# Reshaping a minibinder against ribosomal protein S24e

A phenylalanine on a loop, right beside a tyrosine, was the most distinctive feature of this site on the 30S ribosomal protein S24e from Parvarchaeum. An 82-residue helical minibinder was modelled against it and altered by successive substitutions. All structures and binding changes described here are computational predictions, not experimental measurements.

Target sequence: MELKIESNKNDMYFDRDIIEFRIKLESGEMAKIEDVKKALEAQGVNGTILIYTIKSLYGKNEAKGIAHLYKDEKTAMKVLPKYILKKNGIENGKEETKKQ

Starting binder sequence: SRELREEMREIVKDFKEKLKEKGLEEEDILEDIRENIERIEGILEEKYKNGKISLDEAARVFQDHLDRLLEAFEDYLEERRN

Here is the predicted structure of the unmutated complex.
């Protein structure tokens, strides 16, 4: 996959950055959350990265999406619903170390 | 604070109508969203009372938050079907 950041804006109301991105995918390829996070990190996005949405663009091997960058998981847990936290590997309201 | 609460109440009412029109009925996700909306309302009310956000900006931020929740919910369900 190839990822391009299209917008990176600070959101002072919820202490986060909002990142809009596009992905070019090969036919039949799916955008895995882990791979998108790694691609964002490779472009210099440092911190707690959560994938908010990924939408396929019909008739194209492309997707667009929104990621959030928080200073820590506790900040994200104040703002995001549990189902979004869970799909990003954050469960039960406990902060976990990002070693893996 | 009363003015912001009334504005947010109307926004939530509209959001609930959109959920109904789209047939979005995943109960555990809906409960999660309901709890999140209450939490965001509290955050914005506190910021408004402390002069850190204007009424118009709080209403816009709240509306945008709910619009994004709706989009994220639809995407979540579509991913599970595929």
């Amino acid at each position: 996959m190839e990822l391009k950041i299209e917008s990176n804006k600070n959101d002072m109301y919820f202490d986060r950055d909002i990142i809009e991105f596009r992905i070019k995918l090969e036919s039949g390829e799916m955008a895995k959350i882990e791979d998108v996070k790694k691609a964002l990190e490779a472009q210099g996005v440092n911190g707690t990265i959560l994938i908010y949405t990924i939408k396929s663009l019909y008739g194209k091997n492309e997707a667009k999406g929104i990621a959030h960058l928080y200073k820590d998981e506790k900040t994200a847990m104040k703002v995001l619903p549990k189902y979004i936290l869970k799909k990003n590997g954050i469960e039960n309201g406990k902060e976990e170390t990002k070693k893996q | 604070s009363r003015e912001l609460r009334e504005e947010m109440r109307e926004i939530v009412k509209d959001f609930k109508e959109k959920l109904k029109e789209k047939g979005l009925e995943e109960e555990d996700i809906l409960e999660d969203i309901r709890e999140n909306i209450e939490r965001i309302e509290g955050i914005l009310e506190e910021k408004y009372k402390n002069g850190k956000i204007s009424l118009d900006e709080a209403a816009r931020v709240f509306q945008d938050h709910l619009d994004r929740l709706l989009e994220a919910f639809e995407d979540y369900l579509e991913e599970r079907r595929n």

The binder faced the site with its second and third helices. At one end, its Ile40, Ile43, Leu44, Lys47, Ile53, Glu57 and Val61 gathered around the target's Tyr13 and Phe14. Its Asp32, Glu35, Asn36 and Arg39 ran along the target's stretch from Lys78 to Tyr83, while the third helix also reached the target's strand residue Tyr52.

Each candidate was made from the best design so far, called the reference, and compared with it.

## 1. Position 68

Changing the binder's Arg68 to Asn raised predicted affinity. Both residues, on the third helix, lay against the target's Tyr52 and hydrogen-bonded to it through their backbone, so the long, charged side chain was not needed for either contact. Elsewhere, the binder's Asp75 came to rest on the target's Thr53. The shorter residue may have let the helix settle closer to the strand. This candidate became the reference.

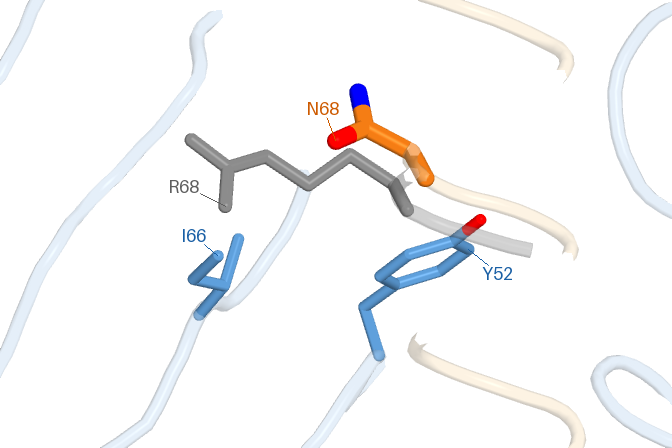
Arg68 to Asn near the target's Tyr52 and Ile66, with the old side chain gray, the new one orange and target residues blue. Dashes in these pictures mark polar contacts in a single prediction; some don't hold up in repeat predictions, and the text doesn't count them.

## 2. Positions 32, 43 and 53

The binder's Asp32 to Ile, Ile43 to Trp and Ile53 to Asp together made a far poorer predicted binder. The complex could not be modelled reliably, so only the old contacts offered clues. Asp32 had hydrogen-bonded to the backbone of the target's Lys82 and Tyr83, which an isoleucine side chain cannot do. Ile43 had touched the target's Phe14, where tryptophan may have been too bulky, and Asp53 put a charge where isoleucine had covered the target's Tyr13. Any of these could have contributed.

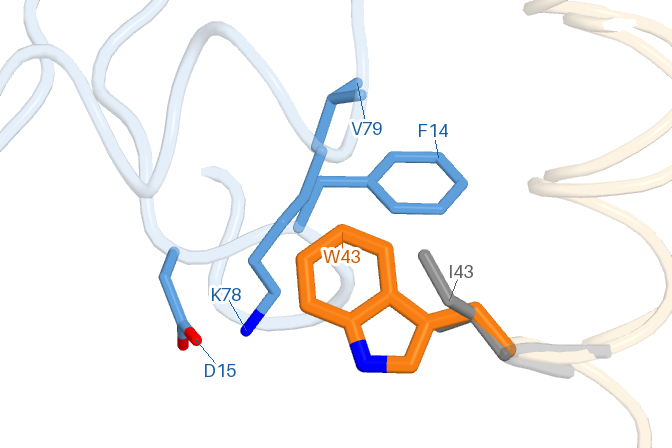
Ile43 to Trp, with the target's Phe14, Asp15, Lys78 and Val79.

## 3. Positions 44, 53 and 61

With the binder's Leu44 to Val, Ile53 to His and Val61 to Thr, predicted binding was much weaker. All three still touched the target's Tyr13, Phe14 or both, but with smaller or more polar side chains. The binder's Glu57 lost its hydrogen bond to Tyr13, while its Lys47 gained a salt bridge to the target's Asp15. A less hydrophobic pocket around the rings was a plausible cause.

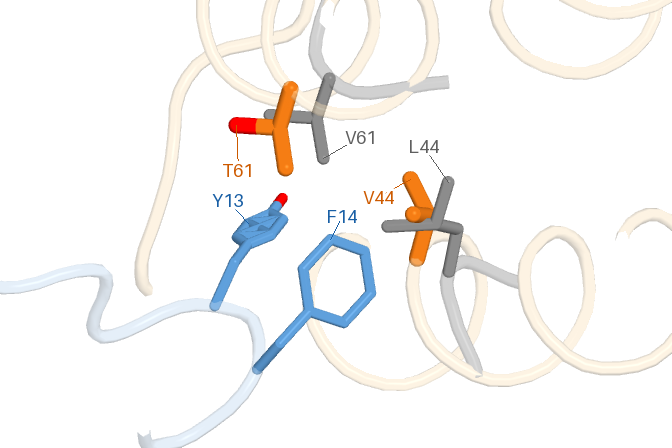
Val61 to Thr and Leu44 to Val beside the target's Tyr13 and Phe14.

## 4. Position 36

On its own, the binder's Asn36 to Thr was inferior by the score. The asparagine, on the second helix, had hydrogen-bonded to the backbone of the target's Val79 and touched Pro81. Threonine lay against the target's Leu80 and Pro81 without that bond. The binder's His65 picked up hydrogen bonds to the target's Val79 backbone and Arg16, and its Arg39 to the backbone of the target's Met77, but these apparently did not compensate.

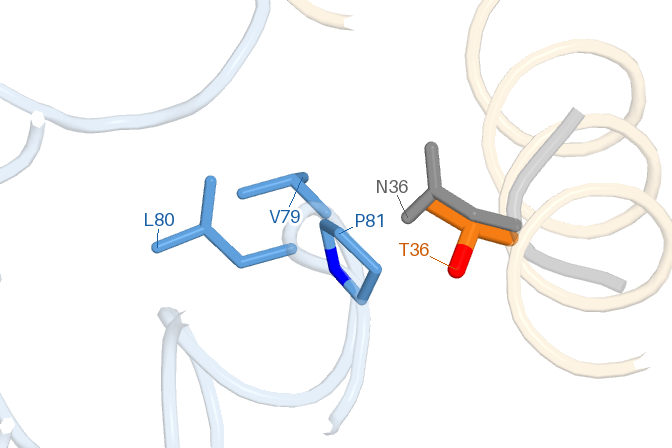
Asn36 to Thr, with the target's Val79, Leu80 and Pro81.

## 5. Positions 33, 36 and 57

Predicted affinity fell sharply with the binder's Ile33 to Thr, Asn36 to Gln and Glu57 to Trp. Gln36 preserved the bond to the target's Val79 backbone, and Trp57 still hydrogen-bonded to the target's Tyr13. The clearest loss was at the target's Tyr83, which Thr33 no longer reached and the binder's Ile29 also left. Uncovering that ring may have been costly, though no substitution was isolated.

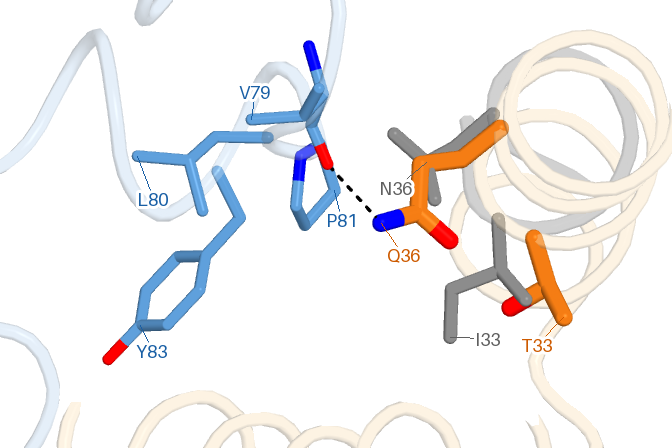
Asn36 to Gln and Ile33 to Thr, with the target's Val79, Leu80, Pro81 and Tyr83.

## 6. Position 35

Shortening the binder's Glu35 to Asp left predicted binding about the same. The salt bridge to the target's Lys82 disappeared, and a backbone hydrogen bond formed between the binder's Leu69 and the target's Tyr83. Either the two balanced or the bridge was worth little, as is common where water competes for charges. The reference kept Glu35.

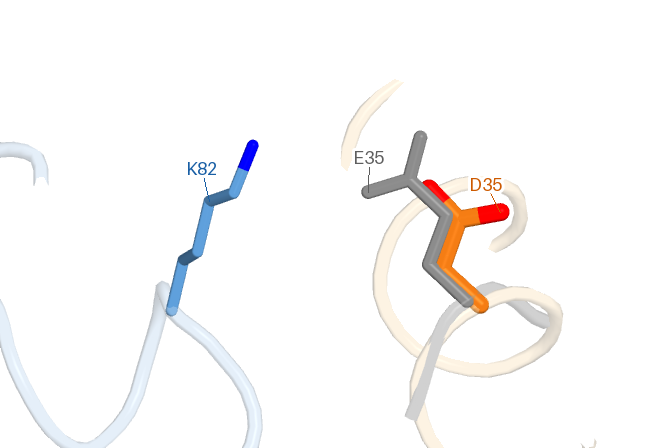
Glu35 to Asp near the target's Lys82.

## 7. Positions 25, 36 and 65

The binder's Glu25 to Gly, Asn36 to Thr and His65 to Tyr produced a better predicted binder. Loop position 25 had no lasting contact with the target in either form. Thr36 again gave up the bond to the target's Val79 backbone. On the third helix, His65 had only grazed the target's Phe14 and Val79, whereas Tyr65 rested against Phe14 and hydrogen-bonded to the Val79 backbone.

Since Thr36 alone had been unfavorable, the gain probably came from its companions or from the combination. Tyrosine may have taken over the bond that asparagine vacated while adding aromatic contact. All three substitutions entered the reference.

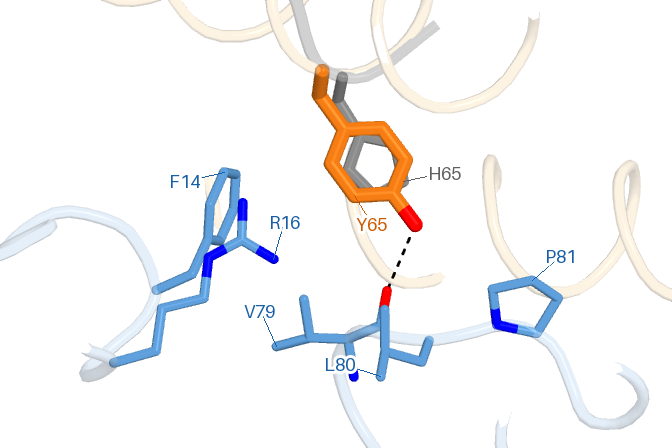
His65 to Tyr, with the target's Phe14, Arg16, Val79, Leu80 and Pro81.

## 8. Positions 40, 44 and 46

A candidate carrying the binder's Ile40 to Ala, Leu44 to Val and Glu46 to Ile was far inferior by the score. Ala40 and Val44 still touched the target's Phe14, but position 40 no longer reached the target's Val79. Position 46 stayed out of the interface. Trimming two side chains on the second helix probably left the phenylalanine loosely enclosed.

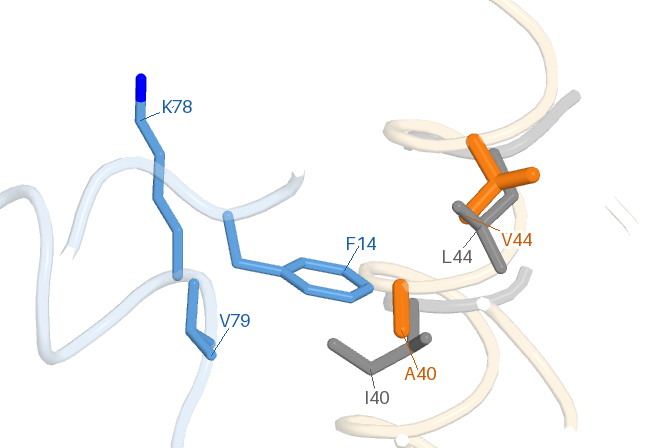
Ile40 to Ala and Leu44 to Val, with the target's Phe14, Lys78 and Val79.

## 9. Position 53

The binder's Ile53 to Arg was expected to hurt binding. Both side chains reached the target's Tyr13 from the loop between the helices, so the contacts did not explain the decline. A compact hydrophobic residue may have suited the ring better than a flexible, charged one.

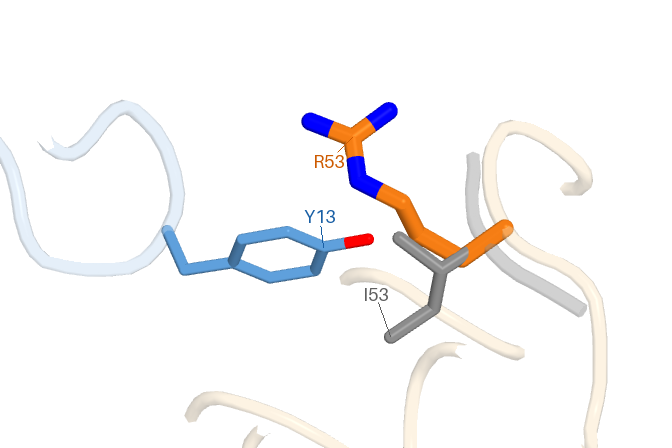
Ile53 to Arg beside the target's Tyr13.

## 10. Positions 32, 65 and 76

Combining the binder's Asp32 to Glu, Tyr65 to Lys and Tyr76 to Arg weakened predicted binding greatly. Glu32 retained the backbone bonds to the target's Lys82 and Tyr83, and Arg76 still touched Tyr83, but the binder's Ile29 and Ile33 left that ring. Lys65 gained a salt bridge to the target's Asp11, yet lost the bond to the target's Val79 and sat near the like charge of its Arg16. Repulsion and altered packing may both have mattered.

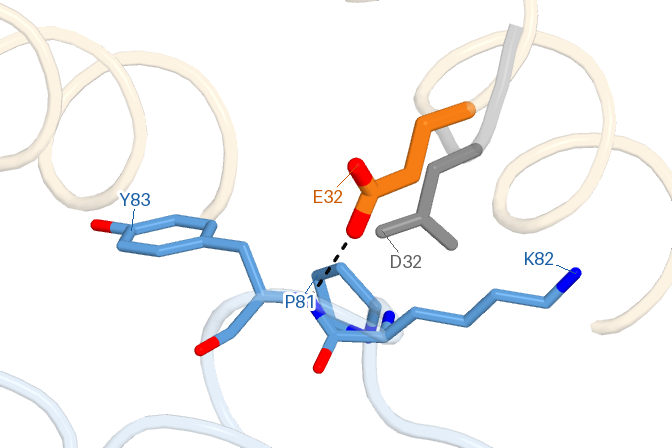
Asp32 to Glu, with the target's Pro81, Lys82 and Tyr83.

## 11. Positions 46, 68 and 72

The binder's Glu46 to Asp, Asn68 to Phe and Ala72 to Ser brought a large drop in predicted affinity. Asp46 stayed clear of the target, Phe68 kept the backbone bond to the target's Tyr52, and Ser72 added a hydrogen bond to the target's Tyr83. However, the binder's Leu69 lost its backbone bond to Tyr52, and its Asp75 left the target's Thr53. The larger side chains may have shifted the third helix against the strand.

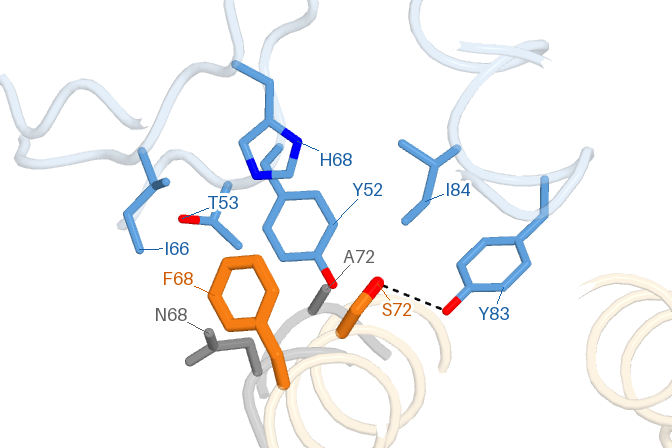
Ala72 to Ser and Asn68 to Phe, with the target's Tyr52, Thr53, Ile66, His68, Tyr83 and Ile84.

## 12. Position 47

The binder's Lys47 to Met made no real difference to predicted affinity. Both residues lay against the target's Tyr13, suggesting that the long carbon chain mattered more than the charge. Lys47 stayed in the reference.

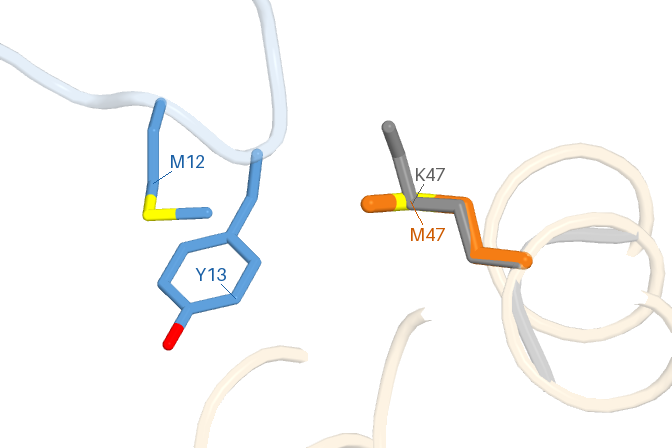
Lys47 to Met beside the target's Met12 and Tyr13.

## 13. Positions 57, 75 and 76

With the binder's Glu57 to Lys, Asp75 to Ser and Tyr76 to Phe, the candidate was level with the reference by the score. Lys57 touched the target's Tyr13 without hydrogen-bonding to it. Asp75 had contacted the target's Thr53 and Lys55 and bonded to its Ile54 backbone, whereas Ser75 only brushed that strand. Phe76 stayed on the target's Tyr83. The lost polar contacts seemed dispensable, unless the changes offset each other. None was kept.

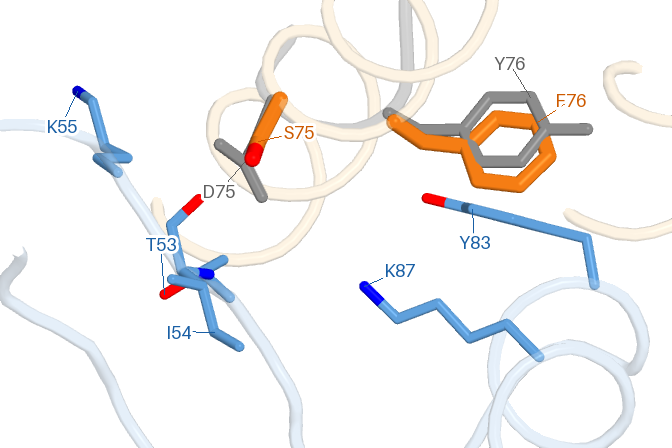
Asp75 to Ser and Tyr76 to Phe, with the target's Thr53, Ile54, Lys55, Tyr83 and Lys87.

## 14. Position 76

Predicted binding held about steady after the binder's Tyr76 to His. The smaller ring remained against the target's Tyr83 and also touched and hydrogen-bonded to the target's Lys87. The added bond brought no clear benefit, and the reference was unchanged.

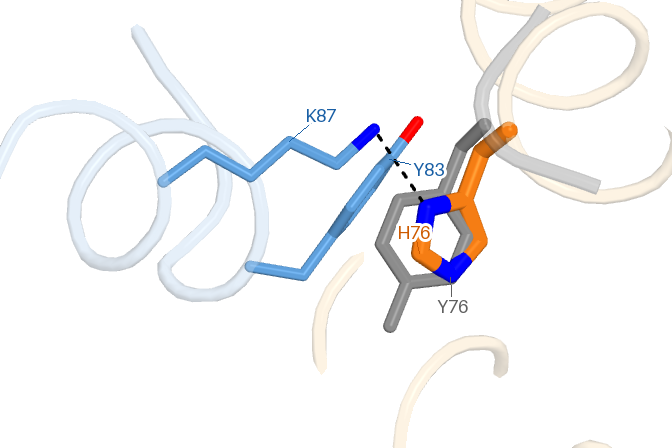
Tyr76 to His, with the target's Tyr83 and Lys87.

## 15. Positions 44, 47 and 76

The binder's Leu44 to Arg, Lys47 to Arg and Tyr76 to Phe were together expected to hurt binding badly. Arg44 lost contact with the target's Phe14, and the binder's Glu57 came away from the target's Tyr13. Arg47 added a bond to the Tyr13 backbone and a salt bridge to the target's Asp15, while Phe76 stayed on the target's Tyr83. Phe76 had already appeared in a neutral candidate, so a charge in place of the hydrophobic Leu44 was the likeliest cause.

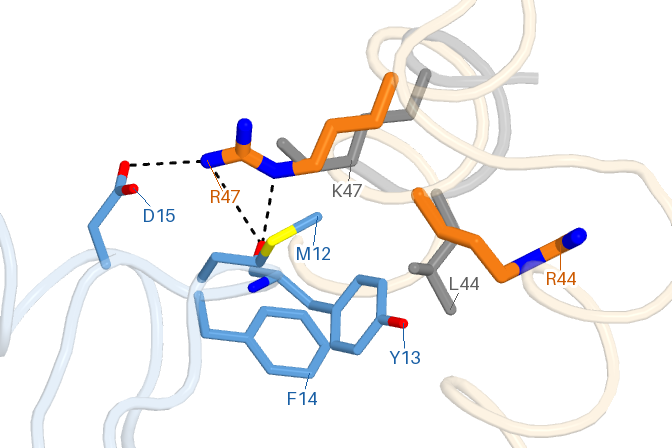
Lys47 to Arg and Leu44 to Arg, with the target's Met12, Tyr13, Phe14 and Asp15.

## 16. Positions 65, 68 and 81

Predicted affinity fell with the binder's Tyr65 to His, Asn68 to Glu and Arg81 to Asn. His65 kept the contact with the target's Phe14 and the bond to its Val79 backbone, and added a bond to its Arg16. Glu68 lay against the target's Tyr52 with the backbone bond intact, and position 81 stayed off the target. No lost contact accounted for the result, though histidine's smaller ring may have covered Phe14 less well.

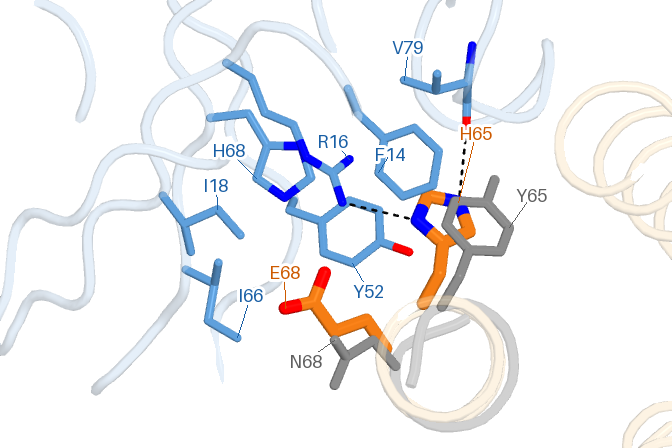
Tyr65 to His and Asn68 to Glu, with the target's Phe14, Arg16, Ile18, Tyr52, Ile66, His68 and Val79.

## 17. Positions 32, 68 and 72

The binder's Asp32 to Trp, Asn68 to Val and Ala72 to Leu gave a much poorer predicted binder. No trustworthy arrangement of the complex emerged. Tryptophan could not be expected to reproduce aspartate's bonds to the backbone of the target's Lys82 and Tyr83, and leucine may have crowded the target's Tyr52 where alanine had fitted. The share of each substitution remained unknown.

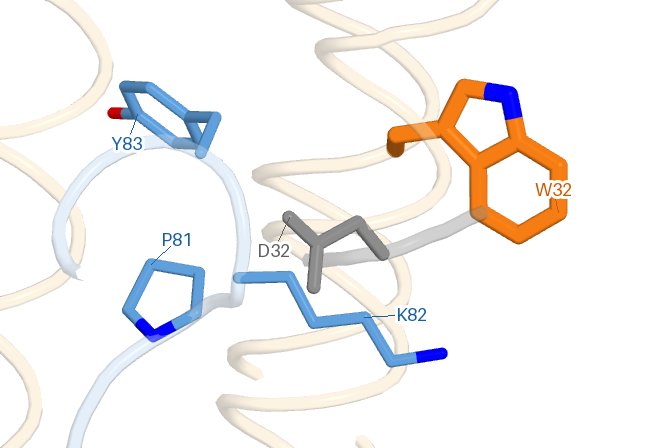
Asp32 to Trp, laid onto the reference's pose, with the target's Pro81, Lys82 and Tyr83.

## 18. Positions 73, 75 and 76

Predicted binding was stronger with the binder's Phe73 to Met, Asp75 to Val and Tyr76 to His. Met73 kept its backbone bond to the target's Tyr83, Val75 only skimmed the strand that aspartate had engaged, and His76 again reached the target's Lys87. The binder's Ile33 gained contact with the target's Pro81, and its Ala72 formed a backbone bond to Tyr83.

His76 alone had been neutral, which pointed to the other substitutions or the combination. Flexible methionine may have let the helices close around Pro81 and Tyr83. This candidate became the reference.

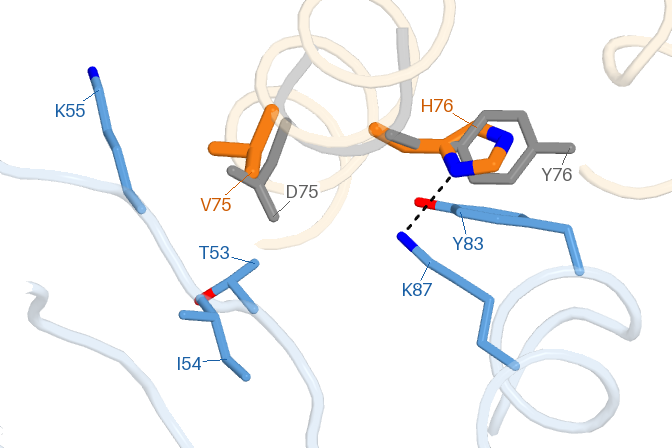
Asp75 to Val and Tyr76 to His, with the target's Thr53, Ile54, Lys55, Tyr83 and Lys87.

## What the target asked of a binder

Candidate 18 was the best overall, far superior to the start by the score and with a confidently modelled interface. It carried Gly25, Thr36, Tyr65, Asn68, Met73, Val75 and His76.

Final binder sequence: SRELREEMREIVKDFKEKLKEKGLGEEDILEDIRETIERIEGILEEKYKNGKISLDEAARVFQDYLDNLLEAMEVHLEERRN

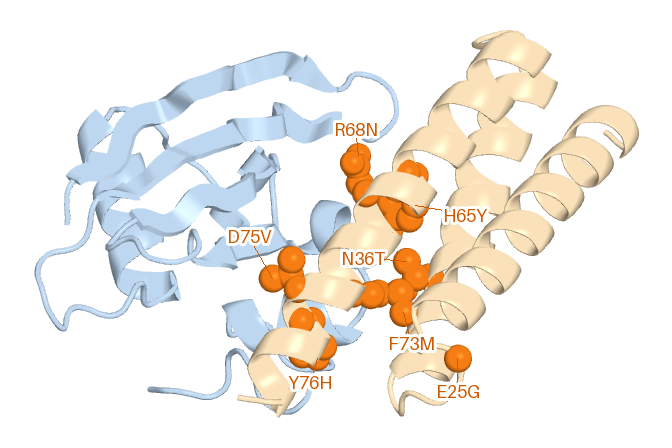
The final complex, with the target pale blue, the binder pale orange and side chains that differ from the start as orange spheres.

The predictions favored a full hydrophobic enclosure for the target's Tyr13 and Phe14, built from the binder's Ile40, Ile43, Leu44, Ile53 and Val61. They also favored the design with tyrosine at binder position 65, where it touched Phe14 and bonded to the target's Val79 backbone.

Around the target's Pro81 to Tyr83, they favored keeping the binder's Asp32 for backbone hydrogen bonds and its Ile29 and Ile33 for packing. Facing the target's Tyr52, they favored small binder residues, Asn68 and Ala72. Binder positions 35, 47, 75 and 76 appeared more tolerant.

The changes to avoid, judged mostly from combined substitutions, were shrinking or charging the aromatic enclosure, uncovering the target's Tyr83, placing a positive charge near its Arg16, and adding bulk at binder positions 32, 68 and 72. New salt bridges did not rescue predicted affinity in candidates that disturbed the packing.